User: The target is NFATC2-interacting protein, or possibly one domain of it: MRKSEPLQSVVDHMATHLGVSPSRILLLFGETELSPTATPRTLKLGVADIIDCVVLASSPEATETSQQLQLRVQGKEKHQTLQVSLSQDSPLKTLMSHYEEAMGLSGQKLSFFFDGTKLSGRELPADLGMESGDLIEVWG

The starting antibody Fv is: VH: QVQLVQSGAEVKKPGSSVKVSCKASGGTFGSNAISWVRQAPGQGLEWMGGILVEIGAANYAQKFQGRVTITADESSAYMELSSLRSEDTAVYYCATKDPGAPKGGLAYWGQGTLVTVSS VL: DIQMTQSPSTLSASVGDRVTITCRASQNIYSNLAWYQQKPGKAPNLLIYKASKLHTGVPSRFSGSGSGTEFTLTISSLQPDDLATYYCQQRFGLPTFGQGTKVEVK

Backbone model:
């Protein structure tokens, strides 16, 4: 992404890639929501900074579900990063499948790692002590 | 319980390379990650890089990118540092987390390997 | 890289004192922080992980607190055995250590 381009271009790209309305895409830097009209330059974002993309399950006015976590899922390339909402009691396979579909990597052999340990997909975030903002690394 | 045993001290000339080994015993070596941390005399700890043993994927601190290579086999990890300089004189540690402690820190450490770079 | 700044660099205290060491991150790292103790000539020992969780076998006088960018290691009642250098480490991104805090007993 060029530093002078509005983040709306990222929103539009992810919406198209994910097959969802752009209104369901939320961009975050840390815990701060980023405006789609802002640019990496005006926000002073560097090449090492990570922008999180959250796909909302419903409109922003919807009641939040308790016990949801916002996990960062990061692939080998910068644009292969996705923030996924997941219940603390949902198997991580749900997140893995979602990531594979969202990134167009279905059918590839991907390995998911949390805190240096390979995930089978049967684990629950609660059993691993996961918190919002935690990172899952993807290799493949 | 994981135990990490490192190779012995080395004396190297500037411009050469060093390869330090870290042999693991006990625990689940192949399903974990190994980190390399160094400490120059009188200085603090510096993370150099790490490796996901199962798939051989390594990450490096930007400072060492291009000079360090981290590899692993069934029971050992290796750290090779090239183009050595006098400021690379340090104790080099391998370390790993407790696989049973989610988001755990580095719970198991090797004994350290002193590498001295002098002309 | 995420910078970790510890303070103070050196601390001198009496046995029984409450000791506090702080660690500041250059960006939000949530709870992804570990604390280590290192005695001269030895490898570091893990004290605290996930900002506040006590590693197995660590005396209960050690505690950790904080989240986001500000973190604290507390020794509730300093003992002679606590003479060491203490390091924080963020594990949110590629790991980085603070500069260390040397604790001396008066």
């Amino acid at each position: 992404m060029r530093k002078s381009e509005p983040l709306q271009s990222v929103v539009d790209h992810m919406a198209t890639h994910l097959g969802v309305s752009p209104s369901r895409i939320l961009l975050l830097f840390g815990e701060t929501e980023l405006s789609p009209t802002a640019t990496p330059r005006t926000l002073k974002l560097g090449v090492a900074d990570i922008i999180d993309c959250v796909v909302l399950a419903s409109s922003p006015e919807a009641t939040e579900t308790s016990q949801q976590l916002q996990l960062r899922v990061q692939g080998k390339e910068k644009h292969q990063t996705l923030q996924v909402s997941l219940s603390q009691d949902s198997p991580l396979k749900t997140l893995m499948s979602h990531y594979e579909e969202a990134m167009g990597l279905s059918g590839q052999k991907l390995s998911f790692f949390f805190d240096g340990t390979k995930l089978s997909g049967r684990e629950l975030p609660a059993d691993l002590g996961m918190e919002s903002g935690d990172l899952i690394e993807v290799w493949g | 319980q994981v135990q990490l045993v490192q190779s012995g001290a080395e004396v190297k000339k500037p411009g050469s390379s060093v390869k330090v080994s870290c042999k693991a015993s006990g625990g689940t070596f192949g399903s974990n990650a190994i980190s390399w941390v160094r400490q120059a005399p009188g200085q603090g700890l510096e993370w150099m890089g790490g490796i996901l043993v199962e798939i051989g994927a390594a990450n490096y601190a930007q400072k060492f990118q291009g000079r360090v290579t981290i590899t692993a086999d069934e029971s050992s990890a290796y750290m090779e540092l090239s183009s050595l300089r006098s400021e690379d004189t340090a104790v080099y540690y391998c370390a790993t987390k407790d696989p049973g402690a989610p988001k755990g820190g580095l719970a198991y450490w090797g004994q350290g390997t002193l590498v001295t770079v002098s002309s | 890289d995420i910078q970790m700044t510890q303070s103070p660099s050196t601390l001198s205290a009496s046995v029984g004192d409450r000791v506090t060491i702080t660690c500041r991150a250059s960006q939000n790292i949530y709870s992804n922080l570990a604390w280590y103790q290192q005695k001269p000539g030895k490898a570091p020992n893990l004290l605290i992980y996930k900002a506040s969780k006590l590693h197995t076998g660590v005396p209960s006088r050690f505690s950790g607190s904080g989240s986001g960018t500000e973190f604290t290691l507390t020794i509730s009642s300093l003992q002679p055995d606590d003479l060491a250098t203490y390091y924080c480490q963020q594990r949110f991104g590629l790991p980085t250590f603070g500069q260390g805090t040397k604790v001396e007993v008066k």

Where do they meet?

Model: The site spans the target's strand residues Arg72, Phe113, Phe114, Glu137 and Trp139, loops Asp115 to Lys118 and Glu131 to Asp134, and helical Leu128. Antibody residues are labelled heavy or light and numbered sequentially along each chain; unlabelled residues are the target's. All structures and effects on binding here are computed, not measured. Each variant is compared with its parent, the best design so far.

User: Would you expect heavy alanine 57 to leucine to help engage the target?

Model: No, it should hinder engagement severely. The alanine, in CDR-H2, rests against Trp139, while the variant has no reliable pose. There may be too little room for leucine.

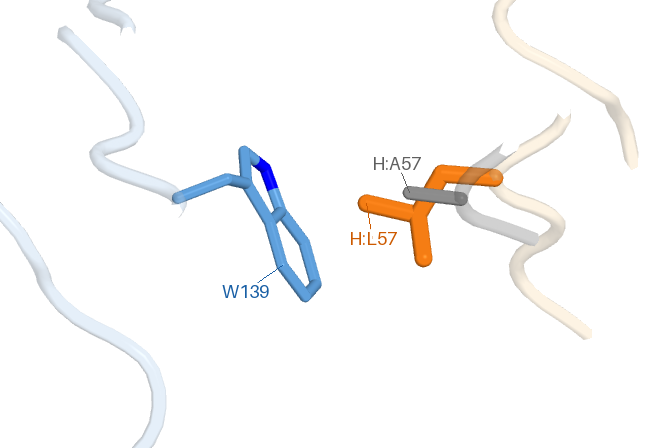
Heavy alanine 57 to leucine near Trp139, with the old side chain gray, the new orange and the target blue. Throughout, dashed lines are the polar contacts of just the one model drawn; the discussion ignores those that don't recur across predictions.

User: Does binding survive heavy asparagine 32 to glycine plus heavy alanine 33 to isoleucine?

Model: Yes, and it is predicted to improve, making this the parent. Both CDR-H1 residues previously only grazed Gly116. Now heavy Gly32 hydrogen-bonds to it, backbone to backbone, and heavy Ile33 packs against it. A target glycine leaves its backbone exposed, which may suit this close approach.

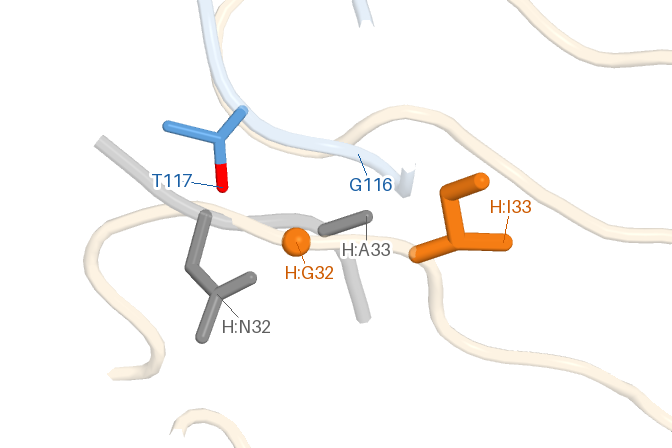
Heavy asparagine 32 to glycine and alanine 33 to isoleucine, with Gly116 and Thr117.

User: Is the heavy isoleucine 33 to serine variant a poorer binder than the parent?

Model: Yes, it is predicted to be poorer. Small, polar serine hardly reaches Gly116, suggesting that isoleucine's nonpolar bulk contributes in its own right.

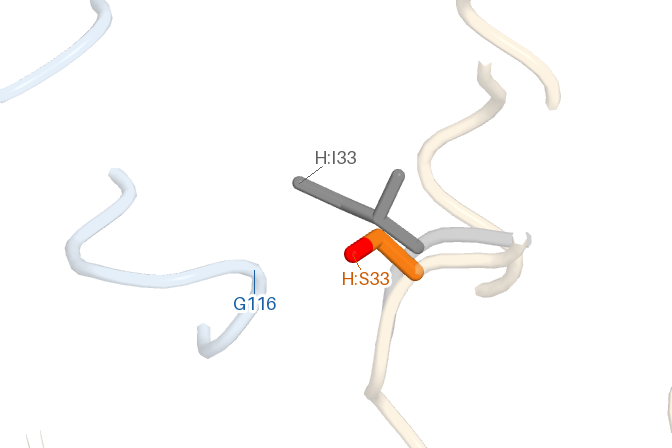
Heavy isoleucine 33 to serine, with Gly116.

User: Pick the word for binding after heavy glycine 104 to isoleucine: stronger or weaker?

Model: Neither; it is computed as about equal, so the parent stays. Either CDR-H3 residue only brushes Asp115, whose salt bridge passes from heavy Lys97 to light Arg91.

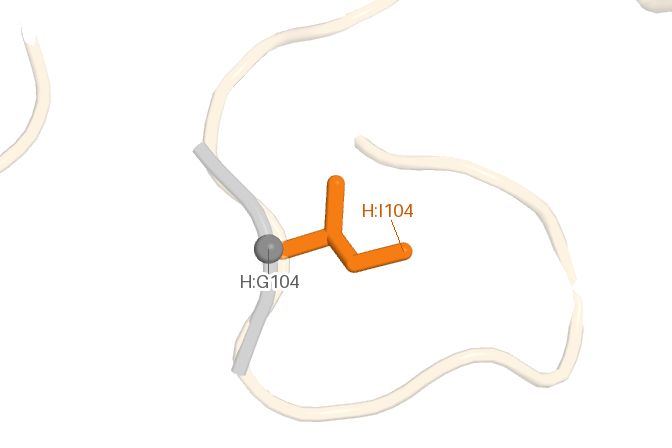
Heavy glycine 104 to isoleucine, with no target residue close enough to draw.

User: Would you expect heavy lysine 97 to tyrosine, heavy alanine 101 to proline, light tyrosine 30 to phenylalanine and light phenylalanine 92 to leucine to help together?

Model: No, they should hinder engagement badly, and no dependable pose emerges. In the parent, heavy Lys97 pairs with Asp115, which heavy Ala101 skims; light Tyr30 lies on Ser132 and Gly133, and light Phe92 on Arg72 and Gly133. Losing the charge pair may matter, but no substitution is isolated.

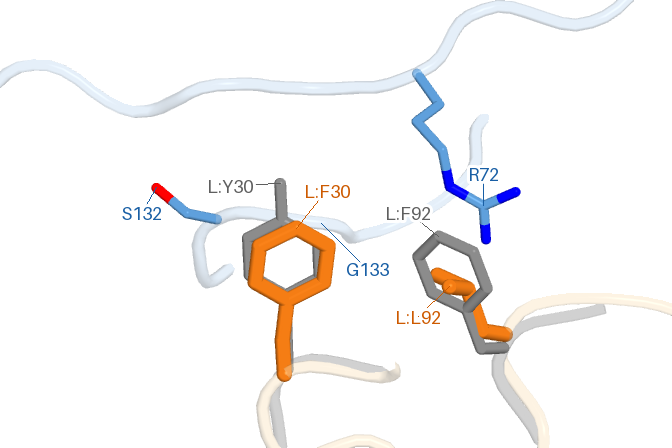
Light phenylalanine 92 to leucine and tyrosine 30 to phenylalanine, overlaid on the parent's pose, with Arg72, Ser132 and Gly133.

User: Does binding survive light asparagine 32 to histidine with light phenylalanine 92 to glutamate?

Model: No, it weakens in the prediction. The histidine gains a hydrogen bond to Asp134 and the glutamate a salt bridge to Arg72. However, phenylalanine's packing and backbone hydrogen bond to Arg72 disappear, as does light Lys50's bridge to Glu131. The new polar contacts apparently fail to compensate.

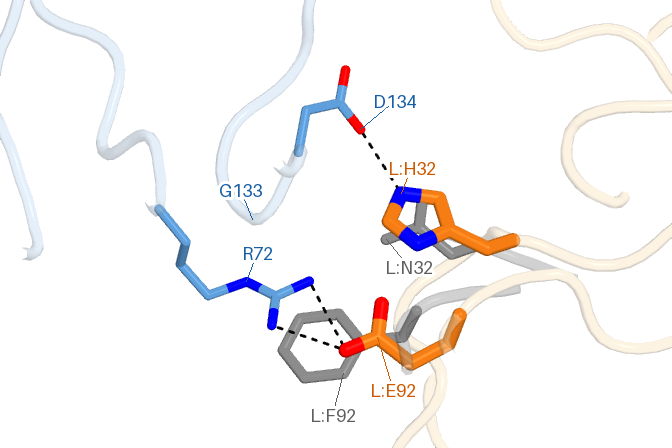
Light phenylalanine 92 to glutamate and asparagine 32 to histidine, with Arg72, Gly133 and Asp134.

User: Is a variant with heavy leucine 52 to glycine, heavy asparagine 59 to proline, light tyrosine 30 to phenylalanine and light phenylalanine 92 to isoleucine a poorer binder?

Model: Yes, far poorer by prediction, with no trustworthy pose. Glycine removes the side chain covering Phe113 and Gly116, proline may strain CDR-H2 near Glu137, and both light-chain aromatic contacts are altered. Any of these could contribute.

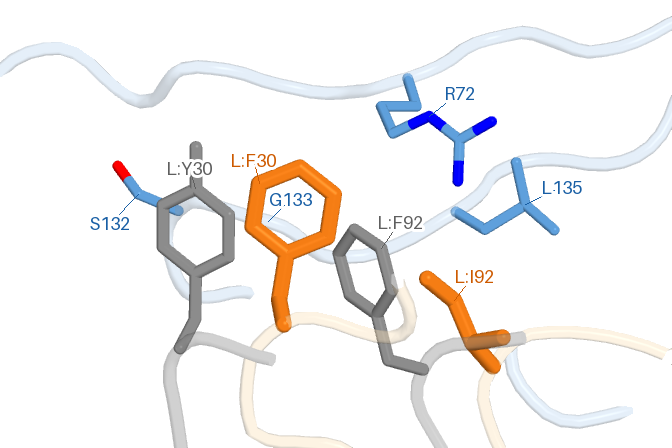
Light phenylalanine 92 to isoleucine and tyrosine 30 to phenylalanine, with Arg72, Ser132, Gly133 and Leu135.

User: Stronger or weaker for light tyrosine 30 to lysine?

Model: Weaker, as modelled. This CDR-L1 position trades packing on Ser132 and Gly133 for contact with Glu131 and a hydrogen bond to Ser132's backbone. Heavy Lys103 replaces light Lys50 in bridging Glu131, and light Phe92 loses Arg72. The flat ring may fit this loop better and steady its neighbours.

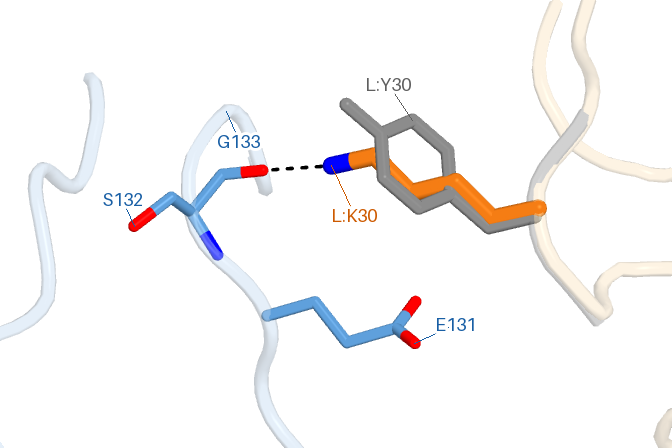
Light tyrosine 30 to lysine, the parent overlaid on the new pose, with Glu131, Ser132 and Gly133.

User: Would you expect heavy lysine 97 to arginine to help?

Model: Yes, it should help, and this variant becomes the parent. Arginine keeps the CDR-H3 packing and salt bridge with Asp115, adding hydrogen bonds to that residue's backbone and to Thr117. Its broad guanidinium group can serve several acceptors at once, which probably explains the gain.

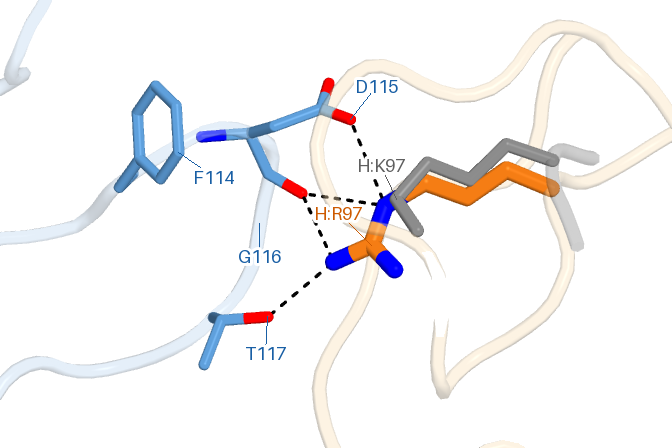
Heavy lysine 97 to arginine, with Phe114, Asp115, Gly116 and Thr117.

User: Does binding survive heavy serine 31 to glutamate, heavy glycine 104 to phenylalanine, light arginine 91 to methionine and light phenylalanine 92 to alanine?

Model: No, predicted binding weakens sharply, leaving no credible pose. The two heavy positions had only marginal contacts, but the CDR-L3 substitutions remove a salt bridge to Asp115 and the ring against Arg72. Added negative charge near an acidic loop may also hurt; the effects cannot be separated.

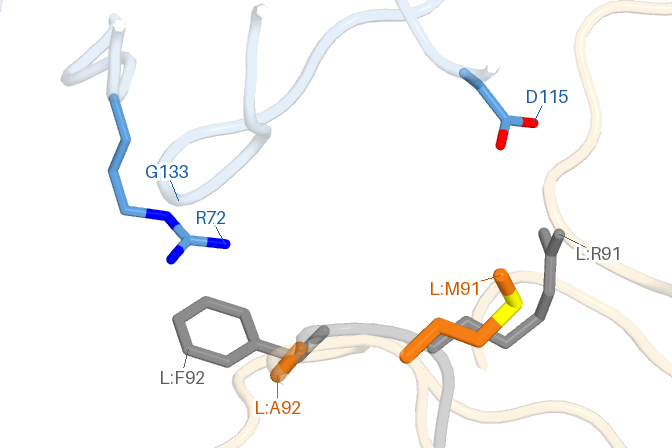
Light phenylalanine 92 to alanine and arginine 91 to methionine, overlaid on the parent's pose, with Arg72, Asp115 and Gly133.

User: Is a variant with heavy leucine 52 to isoleucine, alanine 57 to glycine, glycine 100 to serine and proline 102 to leucine, all in that chain, a poorer binder?

Model: No, it is predicted to bind better and becomes the parent. Heavy Ile52 keeps Phe113 and Gly116 and reaches Trp139, from which heavy Gly57 recedes. Heavy Leu102 adds Leu128 to its Phe114 contact, while heavy position 100 still makes no lasting contact. Heavy Asn59 also gains a hydrogen bond to Glu137. Fuller hydrophobic coverage is a plausible cause, though no single substitution can take credit.

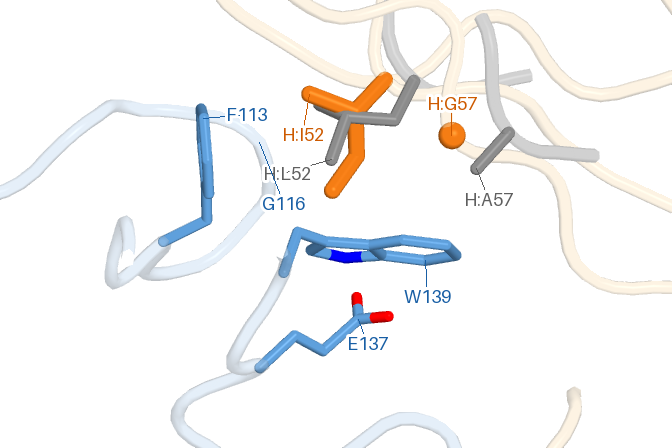
Heavy leucine 52 to isoleucine and alanine 57 to glycine, with Phe113, Gly116, Glu137 and Trp139.

User: Stronger or weaker for heavy isoleucine 55 to leucine with heavy glycine 57 to phenylalanine?

Model: Much weaker, by prediction. Leucine retains Phe113 and Trp139, phenylalanine packs against Trp139, and heavy Glu54 loses Lys118. These contacts hardly explain so large a drop, although crowding at heavy 57 would fit the earlier leucine result there.

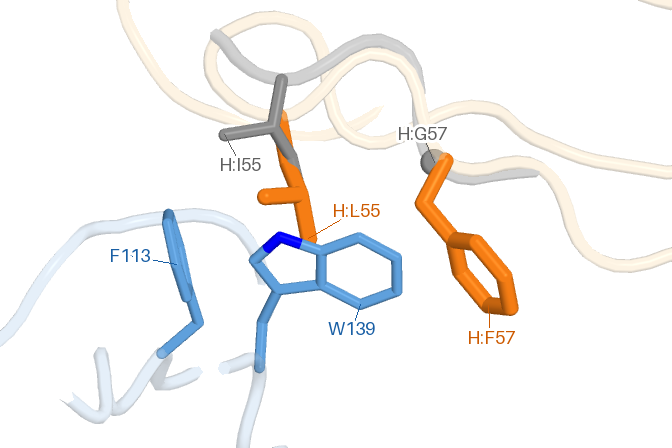
Heavy isoleucine 55 to leucine and glycine 57 to phenylalanine, the parent overlaid on the new pose, with Phe113 and Trp139.

User: Would you expect heavy alanine 58 to tyrosine to help?

Model: No, it should hinder engagement. Both residues merely graze Trp139, and light Ser31 even regains a hydrogen bond to Glu131, so the contacts leave this loss unexplained.

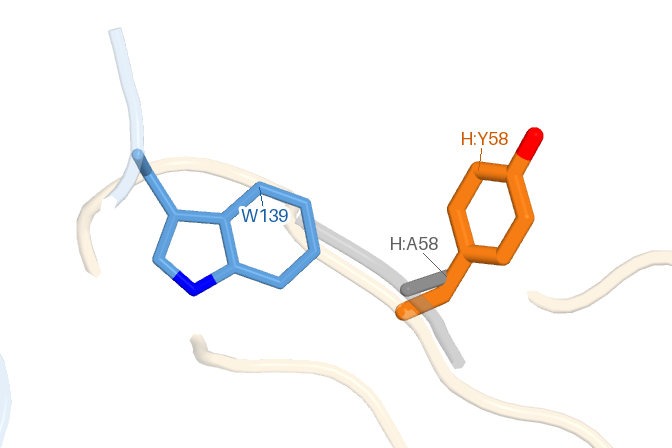
Heavy alanine 58 to tyrosine, with Trp139.

User: Does binding survive light serine 31 to histidine?

Model: Yes, it is predicted to remain intact, without displacing the parent. Either residue makes only glancing contact with Glu131.

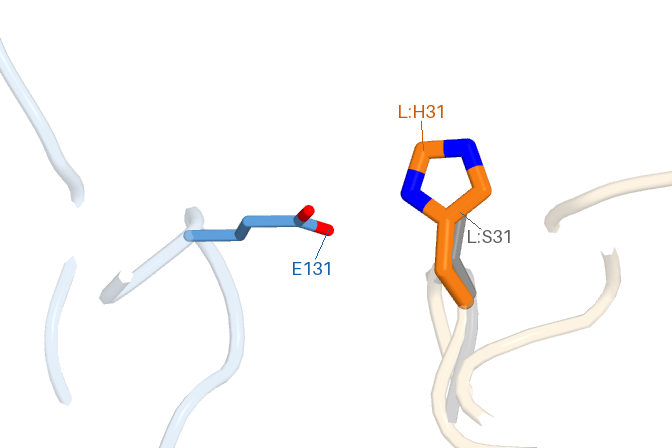
Light serine 31 to histidine, with Glu131.

User: Is a variant with heavy isoleucine 33 to valine, heavy glycine 57 to alanine, heavy alanine 101 to valine and light phenylalanine 92 to aspartate a poorer binder?

Model: Yes, it is computed to be much poorer. Heavy Val33 loses the packing on Asp115 and Gly116, heavy Val101 has no stable contact, and light Asp92 swaps ring packing for a salt bridge to Arg72. Heavy Ala57 regains Trp139, but heavy Asn59 loses Glu137. Lost packing is a likely cause, though blame cannot be assigned.

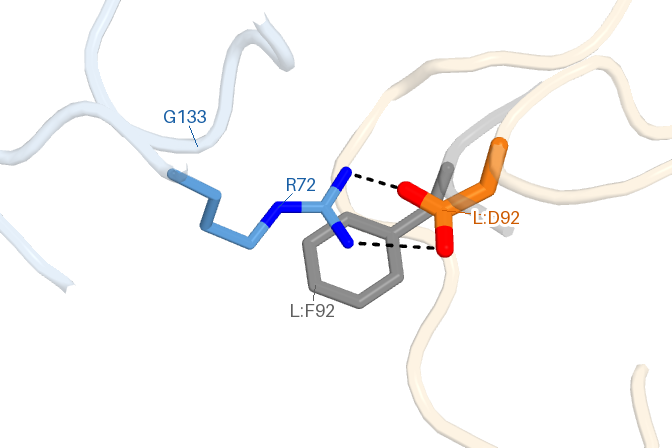
Light phenylalanine 92 to aspartate, with Arg72 and Gly133.

User: Stronger or weaker for heavy glycine 32 to leucine?

Model: Weaker, in the prediction. The backbone hydrogen bond to Gly116 vanishes and nothing replaces it. The earlier asparagine also lacked that bond, suggesting glycine permits the necessary closeness or backbone shape.

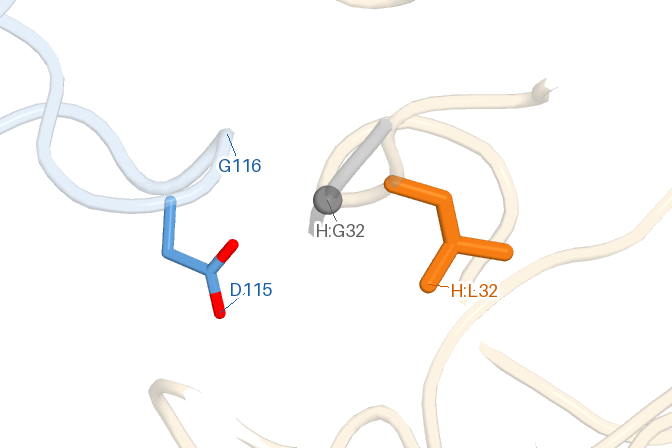
Heavy glycine 32 to leucine, with Asp115 and Gly116.

User: Would you expect heavy alanine 58 to proline to help?

Model: No, it should hinder engagement greatly. The faint Trp139 contact goes and the pose shifts, though heavy Lys103 gains a bridge to Asp134. Proline's rigid backbone may distort CDR-H2.

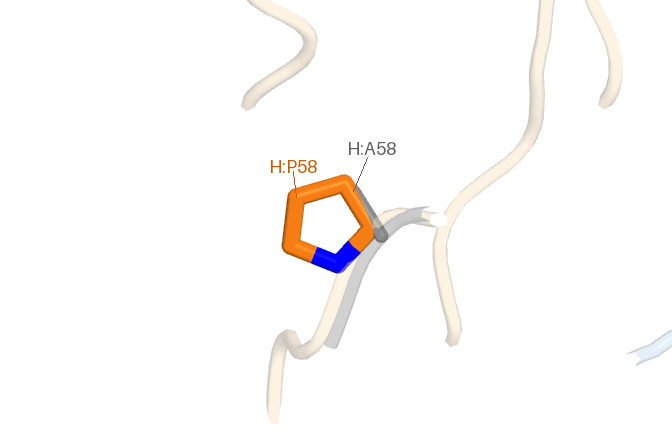
Heavy alanine 58 to proline, the parent overlaid on the new pose, with no target residue close enough to draw.

User: Which design comes out best?

Model: The one with heavy Gly32, Ile33, Ile52, Gly57, Arg97, Ser100 and Leu102, and the original light chain. It has a confidently modelled interface and is predicted to bind far better than the start: VH: QVQLVQSGAEVKKPGSSVKVSCKASGGTFGSGIISWVRQAPGQGLEWMGGIIVEIGGANYAQKFQGRVTITADESSAYMELSSLRSEDTAVYYCATRDPSALKGGLAYWGQGTLVTVSS VL: DIQMTQSPSTLSASVGDRVTITCRASQNIYSNLAWYQQKPGKAPNLLIYKASKLHTGVPSRFSGSGSGTEFTLTISSLQPDDLATYYCQQRFGLPTFGQGTKVEVK

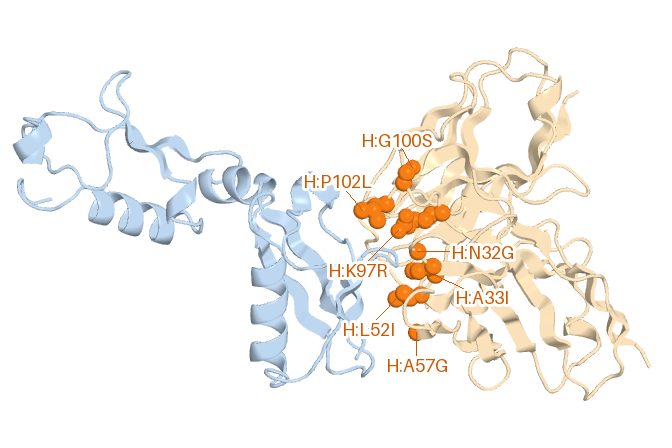
The final complex, target pale blue and binder pale orange, with side chains that differ from the start as orange spheres.

User: What does this target want from a binder?

Model: The predictions favor a close grip on the Asp115 loop: glycine at heavy 32 for the backbone bond, isoleucine at heavy 33 for packing, and arginine at heavy 97 for charge and hydrogen bonds. With less direct evidence, they favor branched hydrophobic residues at heavy 52 and 55 over Phe113 and Trp139, and at heavy 102 over Phe114 and Leu128. They also favor keeping light Tyr30 on Ser132 and Gly133, and light Phe92 on Arg72, though the latter is never changed alone. Light Lys50 pairs with Glu131 and Asp134.

They disfavor bulk at heavy 32 and 57, tyrosine or proline at heavy 58, and trading the light chain's aromatic packing for charged side chains.